# Minibinder variants against a Pseudomonas short-chain dehydrogenase

The target is a short-chain dehydrogenase from Pseudomonas.

Target sequence: MNMHNPLANRYRPLKSTDGDHPVLTIDTQASHGELLDAAHQRLRAASDLLETLYCLCFKQADVKDIPNIVNALYLLTQDGCELLEVAKLQIANSL

Starting binder: NPFTENFEEAAKDHYKRAKEGVSLAEEYGAKEIAKEFAFVLDFVKGLSKVYKSGKKKDLEKFFDYIKELIEKLKQ

Modelled complex:
């Protein structure tokens, strides 16, 4: 029997958290649709935030604000990417 | 916040992850998600260039460009 199963552990740690104690995980038994919806939700939140910053805060923003903006986007982007990776692995595993 | 400690290293990882997100979404045929990853990638690239320059005038110039990025997202 081939024991190479990337989804062998039900709960896959999110890499956006610290590596020592990953308190956030992806449930790899979530449905394909649930994983895609969760990824889309994170990316839509990121894009909506950026559009809102453009519309409301643009002239008041300063260069010193950039690390905080990019960090928030990183957390959303990283989680979105990992949710899609799990969804892709589910398809590969079922075939 | 890793972007306050070592912005260039953290931003490099962010670019990598956003590009991977575009590729994964495209492999899936998830066009809306792919557009959103690409929009975030372009936006982060522009913010990163402004941060490196340290000039608020460059932030104002980038915001003049953002309208084009938003239009691209909504196509």
């Amino acid at each position: 029997m081939n024991m190479h199963n990337p989804l062998a552990n039900r709960y896959r740690p999110l890499k956006s958290t610290d590596g020592d104690h990953p308190v956030l995980t992806i449930d790899t038994q979530a449905s394909h649709g649930e994983l895609l919806d969760a990824a889309h939700q994170r990316l839509r939140a990121a894009s909506d935030l950026l559009e809102t910053l453009y519309c409301l805060c643009f002239k008041q923003a300063d260069v010193k604000d950039i690390p905080n903006i990019v960090n928030a986007l990183y957390l959303l982007t990283q989680d979105g990417c990992e949710l899609l990776e799990v969804a892709k692995l589910q398809i590969a595993n079922s075939l | 916040n890793p972007f306050t400690e070592n912005f260039e290293e953290a931003a490099k990882d962010h670019y990598k992850r956003a590009k991977e997100g575009v590729s994964l979404a495209e492999e899936y045929g998830a066009k809306e998600i792919a557009k959103e990853f690409a929009f975030v990638l372009d936006f982060v690239k522009g913010l990163s260039k402004v941060y490196k320059s340290g000039k608020k005038k460059d932030l104002e110039k980038f915001f003049d460009y953002i309208k084009e990025l938003i239009e691209k997202l909504k196509q």

All structures and effects on binding here are computed predictions, presumably reasonable guesses but not measurements.

## Around target residues 54 to 70

How does F63V/L73K affect predicted binding? It is about unaltered, and the starting design remains the current lead. Binder Val63 keeps the contact with target Phe58 and adds Tyr54. Binder Lys73 forms a salt bridge to target Glu51 while binder Lys74 loses its own, so one charge pair may simply replace another.

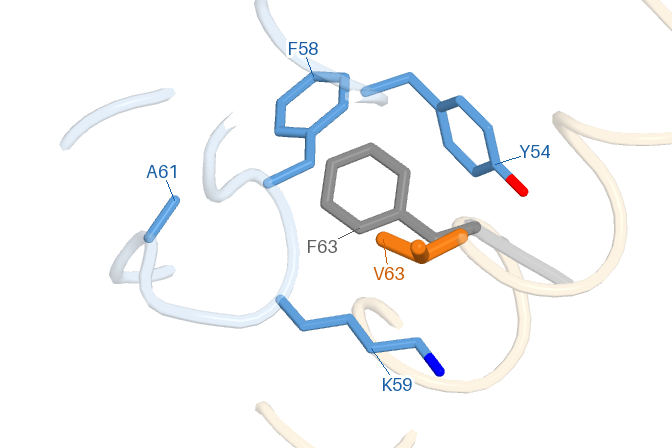
F63V beside target Tyr54 and Phe58, with the old side chain gray, the new one orange and target residues blue. These views use one predicted model apiece and draw its polar contacts as dashes; only those that persist from model to model count as bonds in the text.

Does predicted binding rise after F7L? No, it falls sharply, so the replacement is dropped. In the binder's first helix, Phe7 lies against target Ile66, Pro67 and Val70, whereas leucine reaches only Val70. Binder Asn1 also loses its hydrogen bonds to the target. These losses may contribute, but need not explain so large a fall.

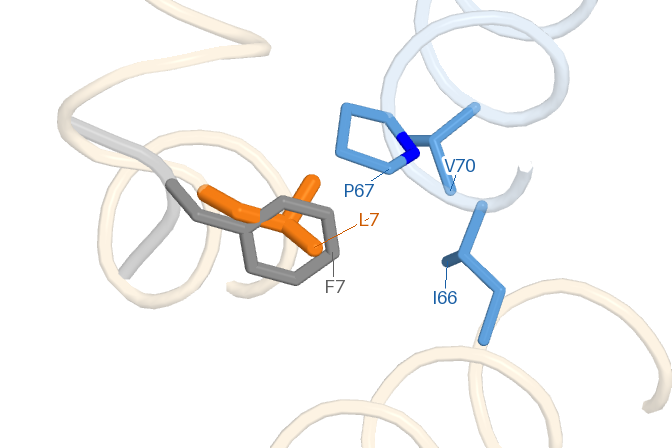
F7L beside target Ile66, Pro67 and Val70.

What affinity change is expected for Y51F/E60K? A decrease, so the current lead stays. Without its hydroxyl, binder residue 51 in the second helix still meets target Ile66 and Pro67 but loses Val63. The charge reversal at binder position 60 removes only a glancing contact with target Phe58. Either replacement could be responsible.

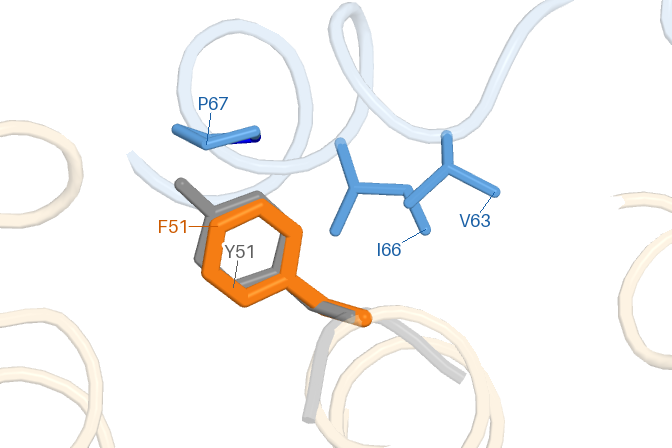
Y51F with target Val63, Ile66 and Pro67.

## The target helices bearing Ser47 and Lys88

What happens to predicted binding with Y28L/E36H? It improves, and this variant becomes the current lead. Binder Leu28 gives up tyrosine's hydrogen bonds to the target backbone and its reach to His32, Leu36 and Ile91, settling against target Leu84, Ala87 and Lys88. Binder His36 stays against target Leu43 and Arg44 and adds a hydrogen bond to Ser47. The compact leucine, the new polar contact or both may help.

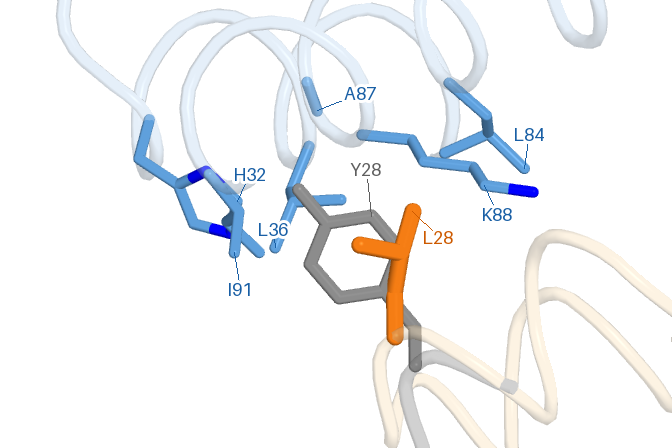
Y28L among target His32, Leu36, Leu84, Ala87, Lys88 and Ile91.

What is the modelled effect of A18L? It is favourable: binding improves, and the replacement is carried forward. Alanine at this first-helix position makes no lasting target contact, while leucine reaches target Thr77. The larger nonpolar side chain probably fills spare room, outweighing the lost hydrogen bond between binder Asp13 and target Tyr74.

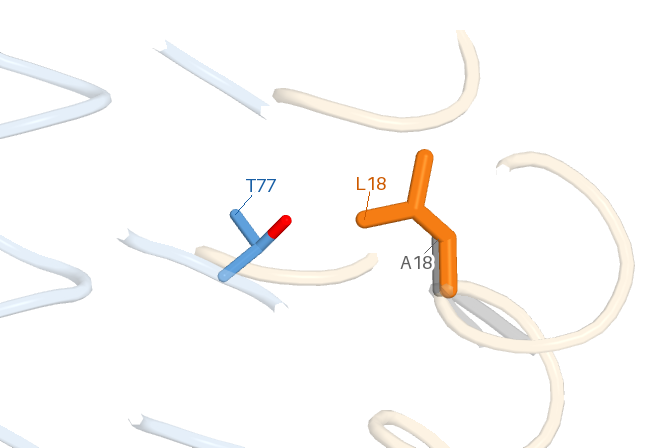
A18L next to target Thr77.

Is binding computed to rise after G21I/E27W? No, it drops steeply, and neither replacement is kept. Binder Gly21 only grazes target Cys81 and Leu84, and isoleucine puts a branched side chain against Cys81, possibly crowding the helices. Binder Trp27 rests on target Lys88 and Ile91 but forfeits glutamate's salt bridge to Lys88. Crowding and lost charge pairing are both plausible causes.

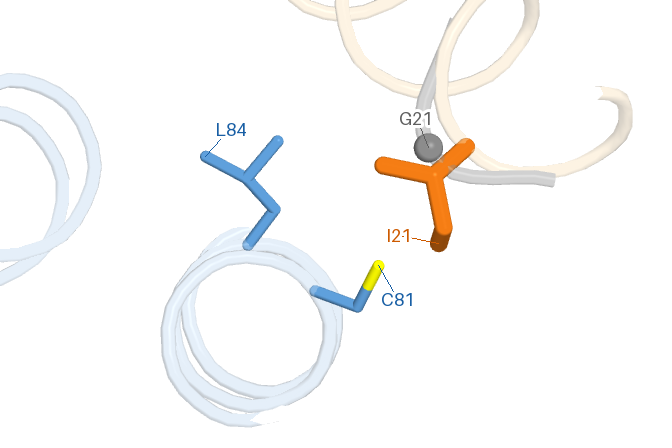
G21I facing target Cys81 and Leu84.

## Target Tyr54, Phe58 and the adjoining loop

How is affinity expected to change with F43A/F63Q? It increases, making this the current lead. Binder Ala43 keeps target Leu50 but no longer reaches Phe58. In the third helix, binder Gln63 hydrogen-bonds to the backbone of target Tyr54 and Phe58, which a phenylalanine side chain cannot do. Binder Phe62, Ile66 and Lys67 gain contacts with target Phe58, Leu50 and Tyr54, respectively. Removing the bulky rings may let this helix settle more closely.

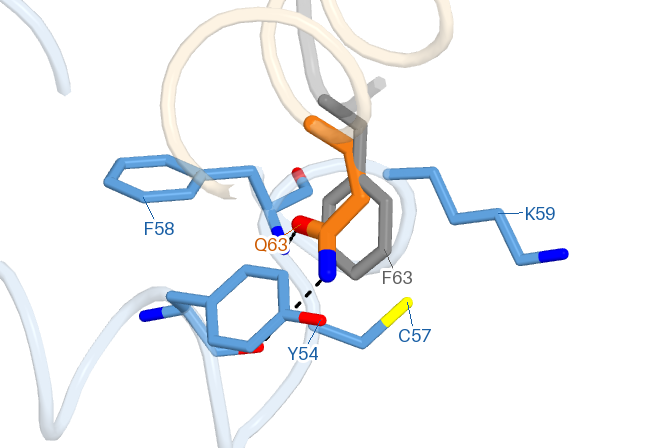
F63Q with target Tyr54, Cys57, Phe58 and Lys59.

What becomes of modelled binding with N1L/L59F? It is roughly unchanged, so the pair is set aside. Binder Leu1 loses asparagine's hydrogen bonds to target Asn68 and the Pro67 backbone, while binder Phe59 extends to target Val63 and Ile66. A loss and a gain may cancel, or both may be unimportant.

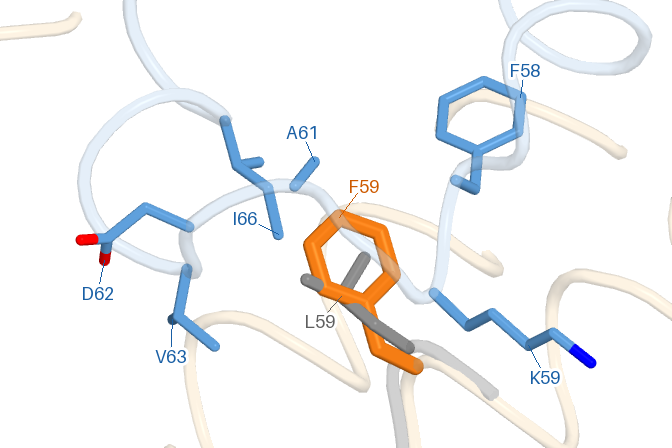
L59F near target Phe58, Ala61, Val63 and Ile66.

## Along the target helix bearing Tyr74, and the periphery

Does H14L/I70L raise predicted binding? No, it stays flat, and the current lead holds. Binder Leu14 still touches target Tyr74 but lacks histidine's contact with Leu73 and hydrogen bond to Thr77. Binder Leu70 meets target Glu51 and Tyr54 just as isoleucine does. The hydrogen bond appears dispensable in this combination.

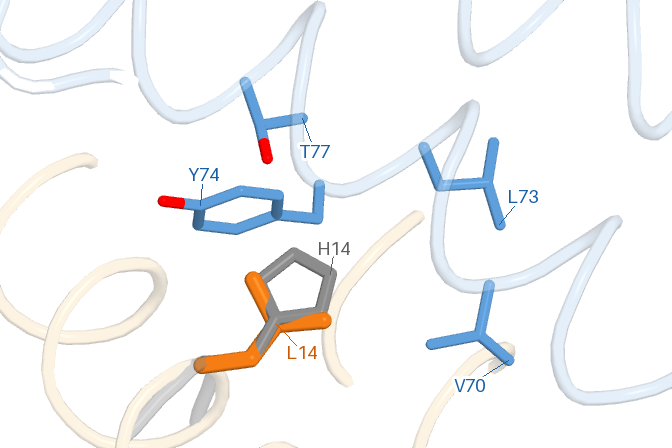
H14L beside target Val70, Leu73, Tyr74 and Thr77.

What effect is K72E computed to have on binding? A neutral one, and it is not adopted. Neither lysine nor glutamate at this third-helix position makes a persistent target contact, which probably explains why reversing the charge matters so little.

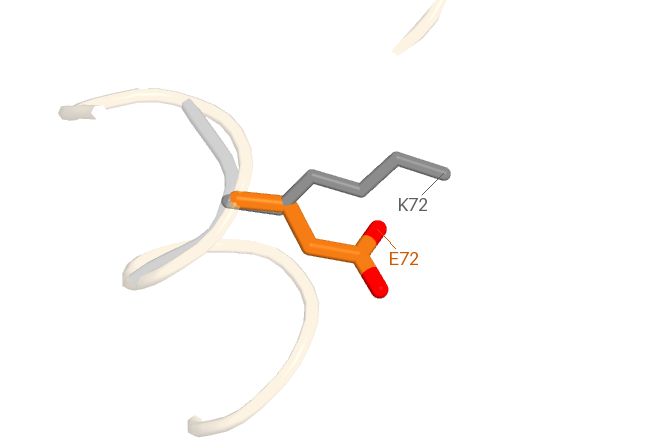
K72E, with no target residue near enough to draw.

What is the expected affinity change for V44L? None to speak of, so valine stays. In the binder's second helix, Val44 brushes target Val70 and Leu73. Leucine sits more firmly against Val70, and binder Val40 picks up target Leu73, yet the extra nonpolar contact brings no evident benefit.

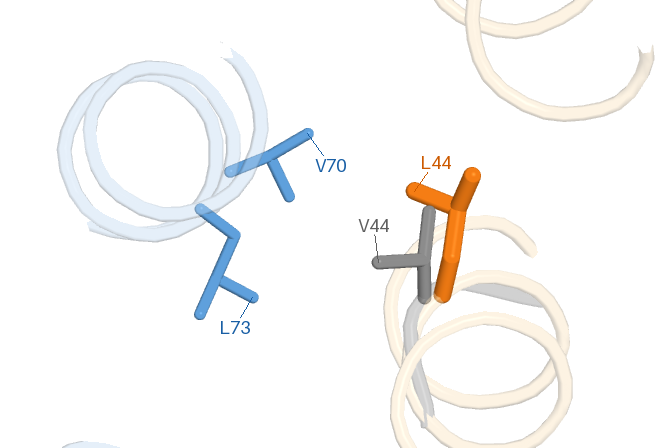
V44L with target Val70 and Leu73.

What happens to computed binding with H14L/L24H? Very little, and the current lead is retained. Binder Leu14 again loses the hydrogen bond to target Thr77. Further along that helix, binder His24 keeps target Leu84, leaves Glu85 and hydrogen-bonds to Lys88. Compensation is possible, although both Leu14 variants also fit the simpler idea that position 14 is tolerant.

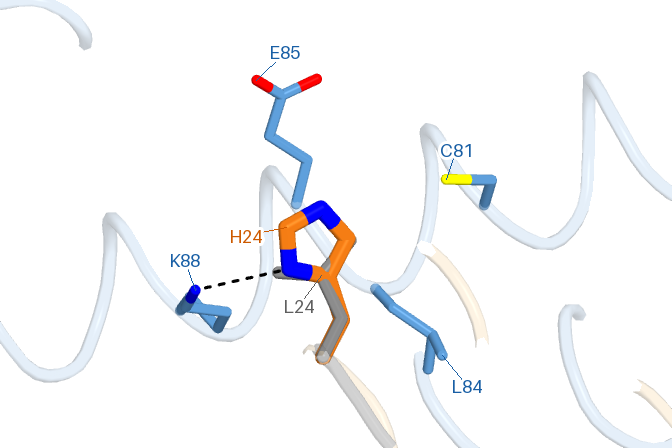
L24H near target Cys81, Leu84, Glu85 and Lys88.

Does modelled binding rise after F7R? No, it stays level, and Phe7 is kept. Arginine makes no sustained contact with the nonpolar patch of target Ile66, Pro67 and Val70, and binder Asn1 loses its hydrogen bonds. Similar losses accompany the steep predicted fall with F7L. The replacements are made in different designs, but the contacts do not explain the contrast.

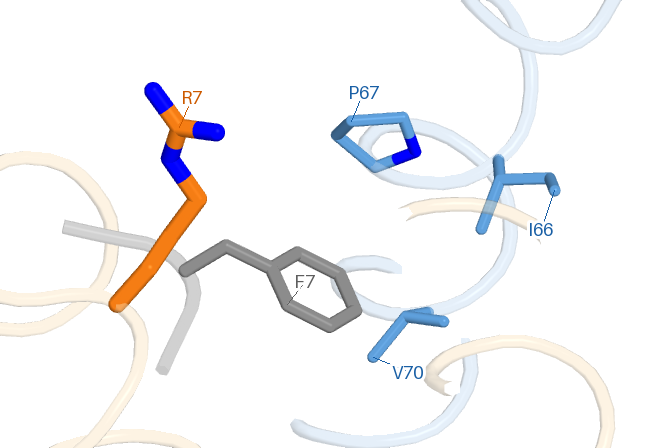
F7R beside target Ile66, Pro67 and Val70.

How does D13L bear on predicted binding? It is neutral and is not carried forward. In the current lead, binder Asp13 only skims target Tyr74, and leucine finds no stable partner. A nonpolar side chain seems to have little to cover at this edge.

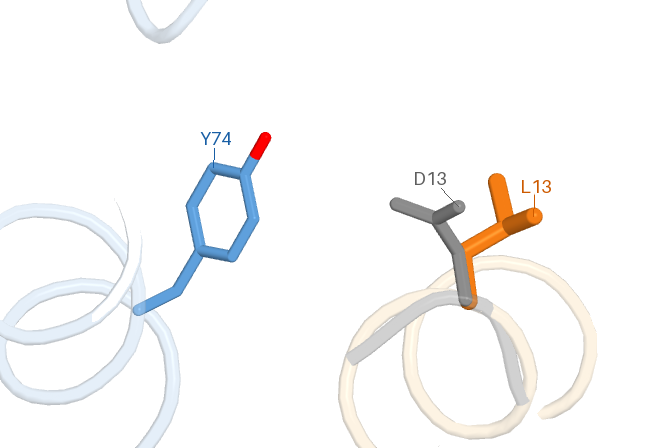
D13L near target Tyr74.

## The flanks at target Tyr54 and Lys88

What change in affinity is expected from K67F? Essentially none, so lysine remains. Both side chains lie against target Tyr54 from the binder's third helix. The hydrocarbon portion of lysine may already supply what an aromatic ring offers here.

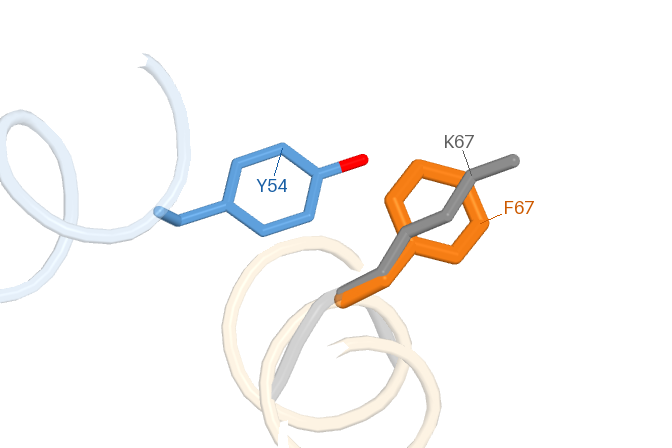
K67F next to target Tyr54.

How does predicted binding fare with L28I? It is much the same, and the current lead stands. Binder Ile28 keeps target Leu84 and Lys88 and trades Ala87 for Leu36. The site seems to accept either branching pattern in a nonpolar side chain of this size.

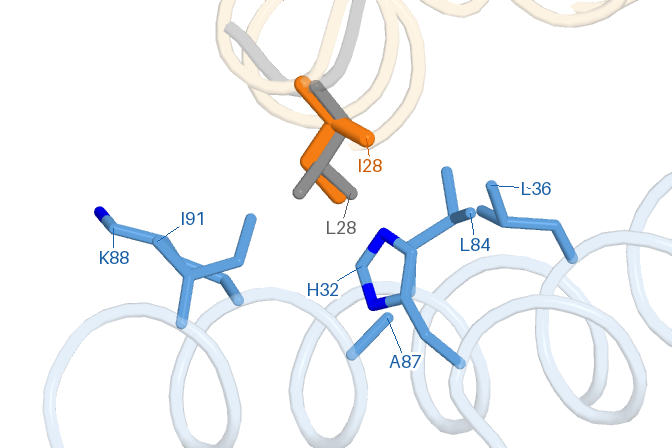
L28I among target Leu36, Leu84, Ala87 and Lys88.

Is binding predicted to rise with L28A/G54L? No, it falls, and the pair is discarded. Binder Ala28 loses target Leu84, Ala87 and Lys88 and scarcely reaches Leu36. In a binder loop, Leu54 gains firmer contact with target Val63, but replacing a flexible glycine may strain the turn. Nearby, binder Val50 and Leu59 lose target Ile66 and Phe58, respectively. The cost could arise at either site.

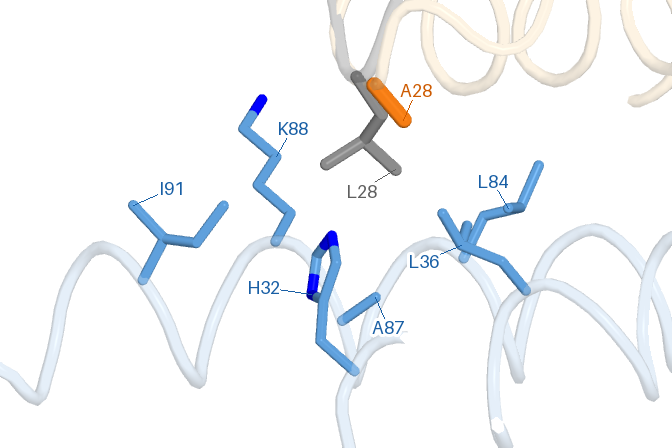
L28A among target Leu36, Leu84, Ala87 and Lys88.

What is the modelled effect of K56Q/Q63F? Binding is about unaltered, so the current lead stays. Binder Gln56 keeps a hydrogen bond to the target backbone at Ala61 and exchanges the one at Lys59 for Val63. Binder Phe63 still touches target Tyr54 and Phe58 but loses glutamine's hydrogen bonds. The gain from F43A/F63Q may therefore owe something to Ala43, unless Gln56 compensates here.

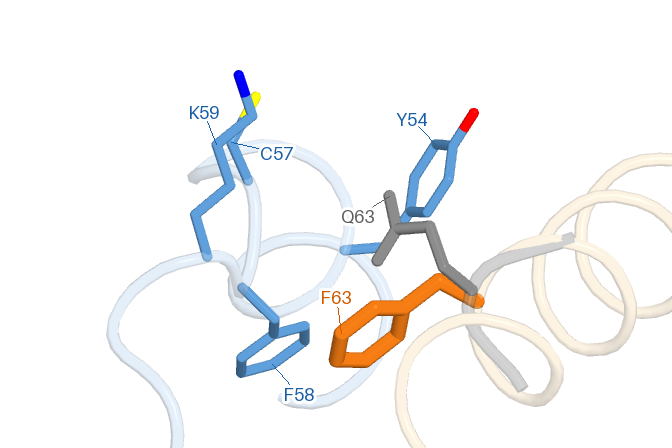
Q63F with target Tyr54, Cys57, Phe58 and Lys59.

## The whole interface

The best design overall carries A18L/Y28L/E36H/F43A/F63Q. It is predicted to bind far better than the start, and its interface is modelled with confidence.

Its sequence: NPFTENFEEAAKDHYKRLKEGVSLAEELGAKEIAKHFAFVLDAVKGLSKVYKSGKKKDLEKFQDYIKELIEKLKQ

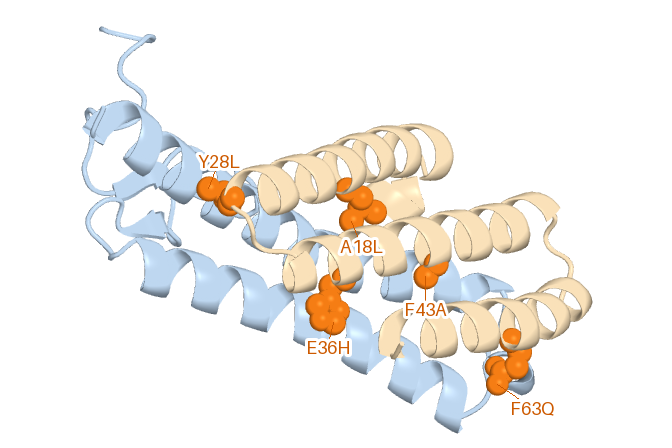
The final complex, with the target pale blue, the binder pale orange and side chains that differ from the start as orange spheres.

The predictions favor medium-sized nonpolar side chains along the binder's first helix: leucine at 18 against target Thr77, the only improvement isolated by a single replacement, and leucine or isoleucine at 28 against target Leu84 and Lys88. Binder Phe3, Phe37, Phe39 and Leu47 supply further nonpolar contact, though they are never varied.

In the second and third helices, the favored design has binder His36 hydrogen-bonding to target Ser47, and small Ala43 together with Gln63 near target Leu50, Tyr54 and Phe58. Each comes from a paired replacement, and glutamine may not be essential.

The predictions also favor keeping binder Gly21, Tyr51, Gly54, Glu60 and the Glu27 salt bridge to target Lys88. They argue against leucine at binder position 7 and, on evidence from pairs only, against bulk at 21 or 54, tryptophan at 27 and alanine at 28.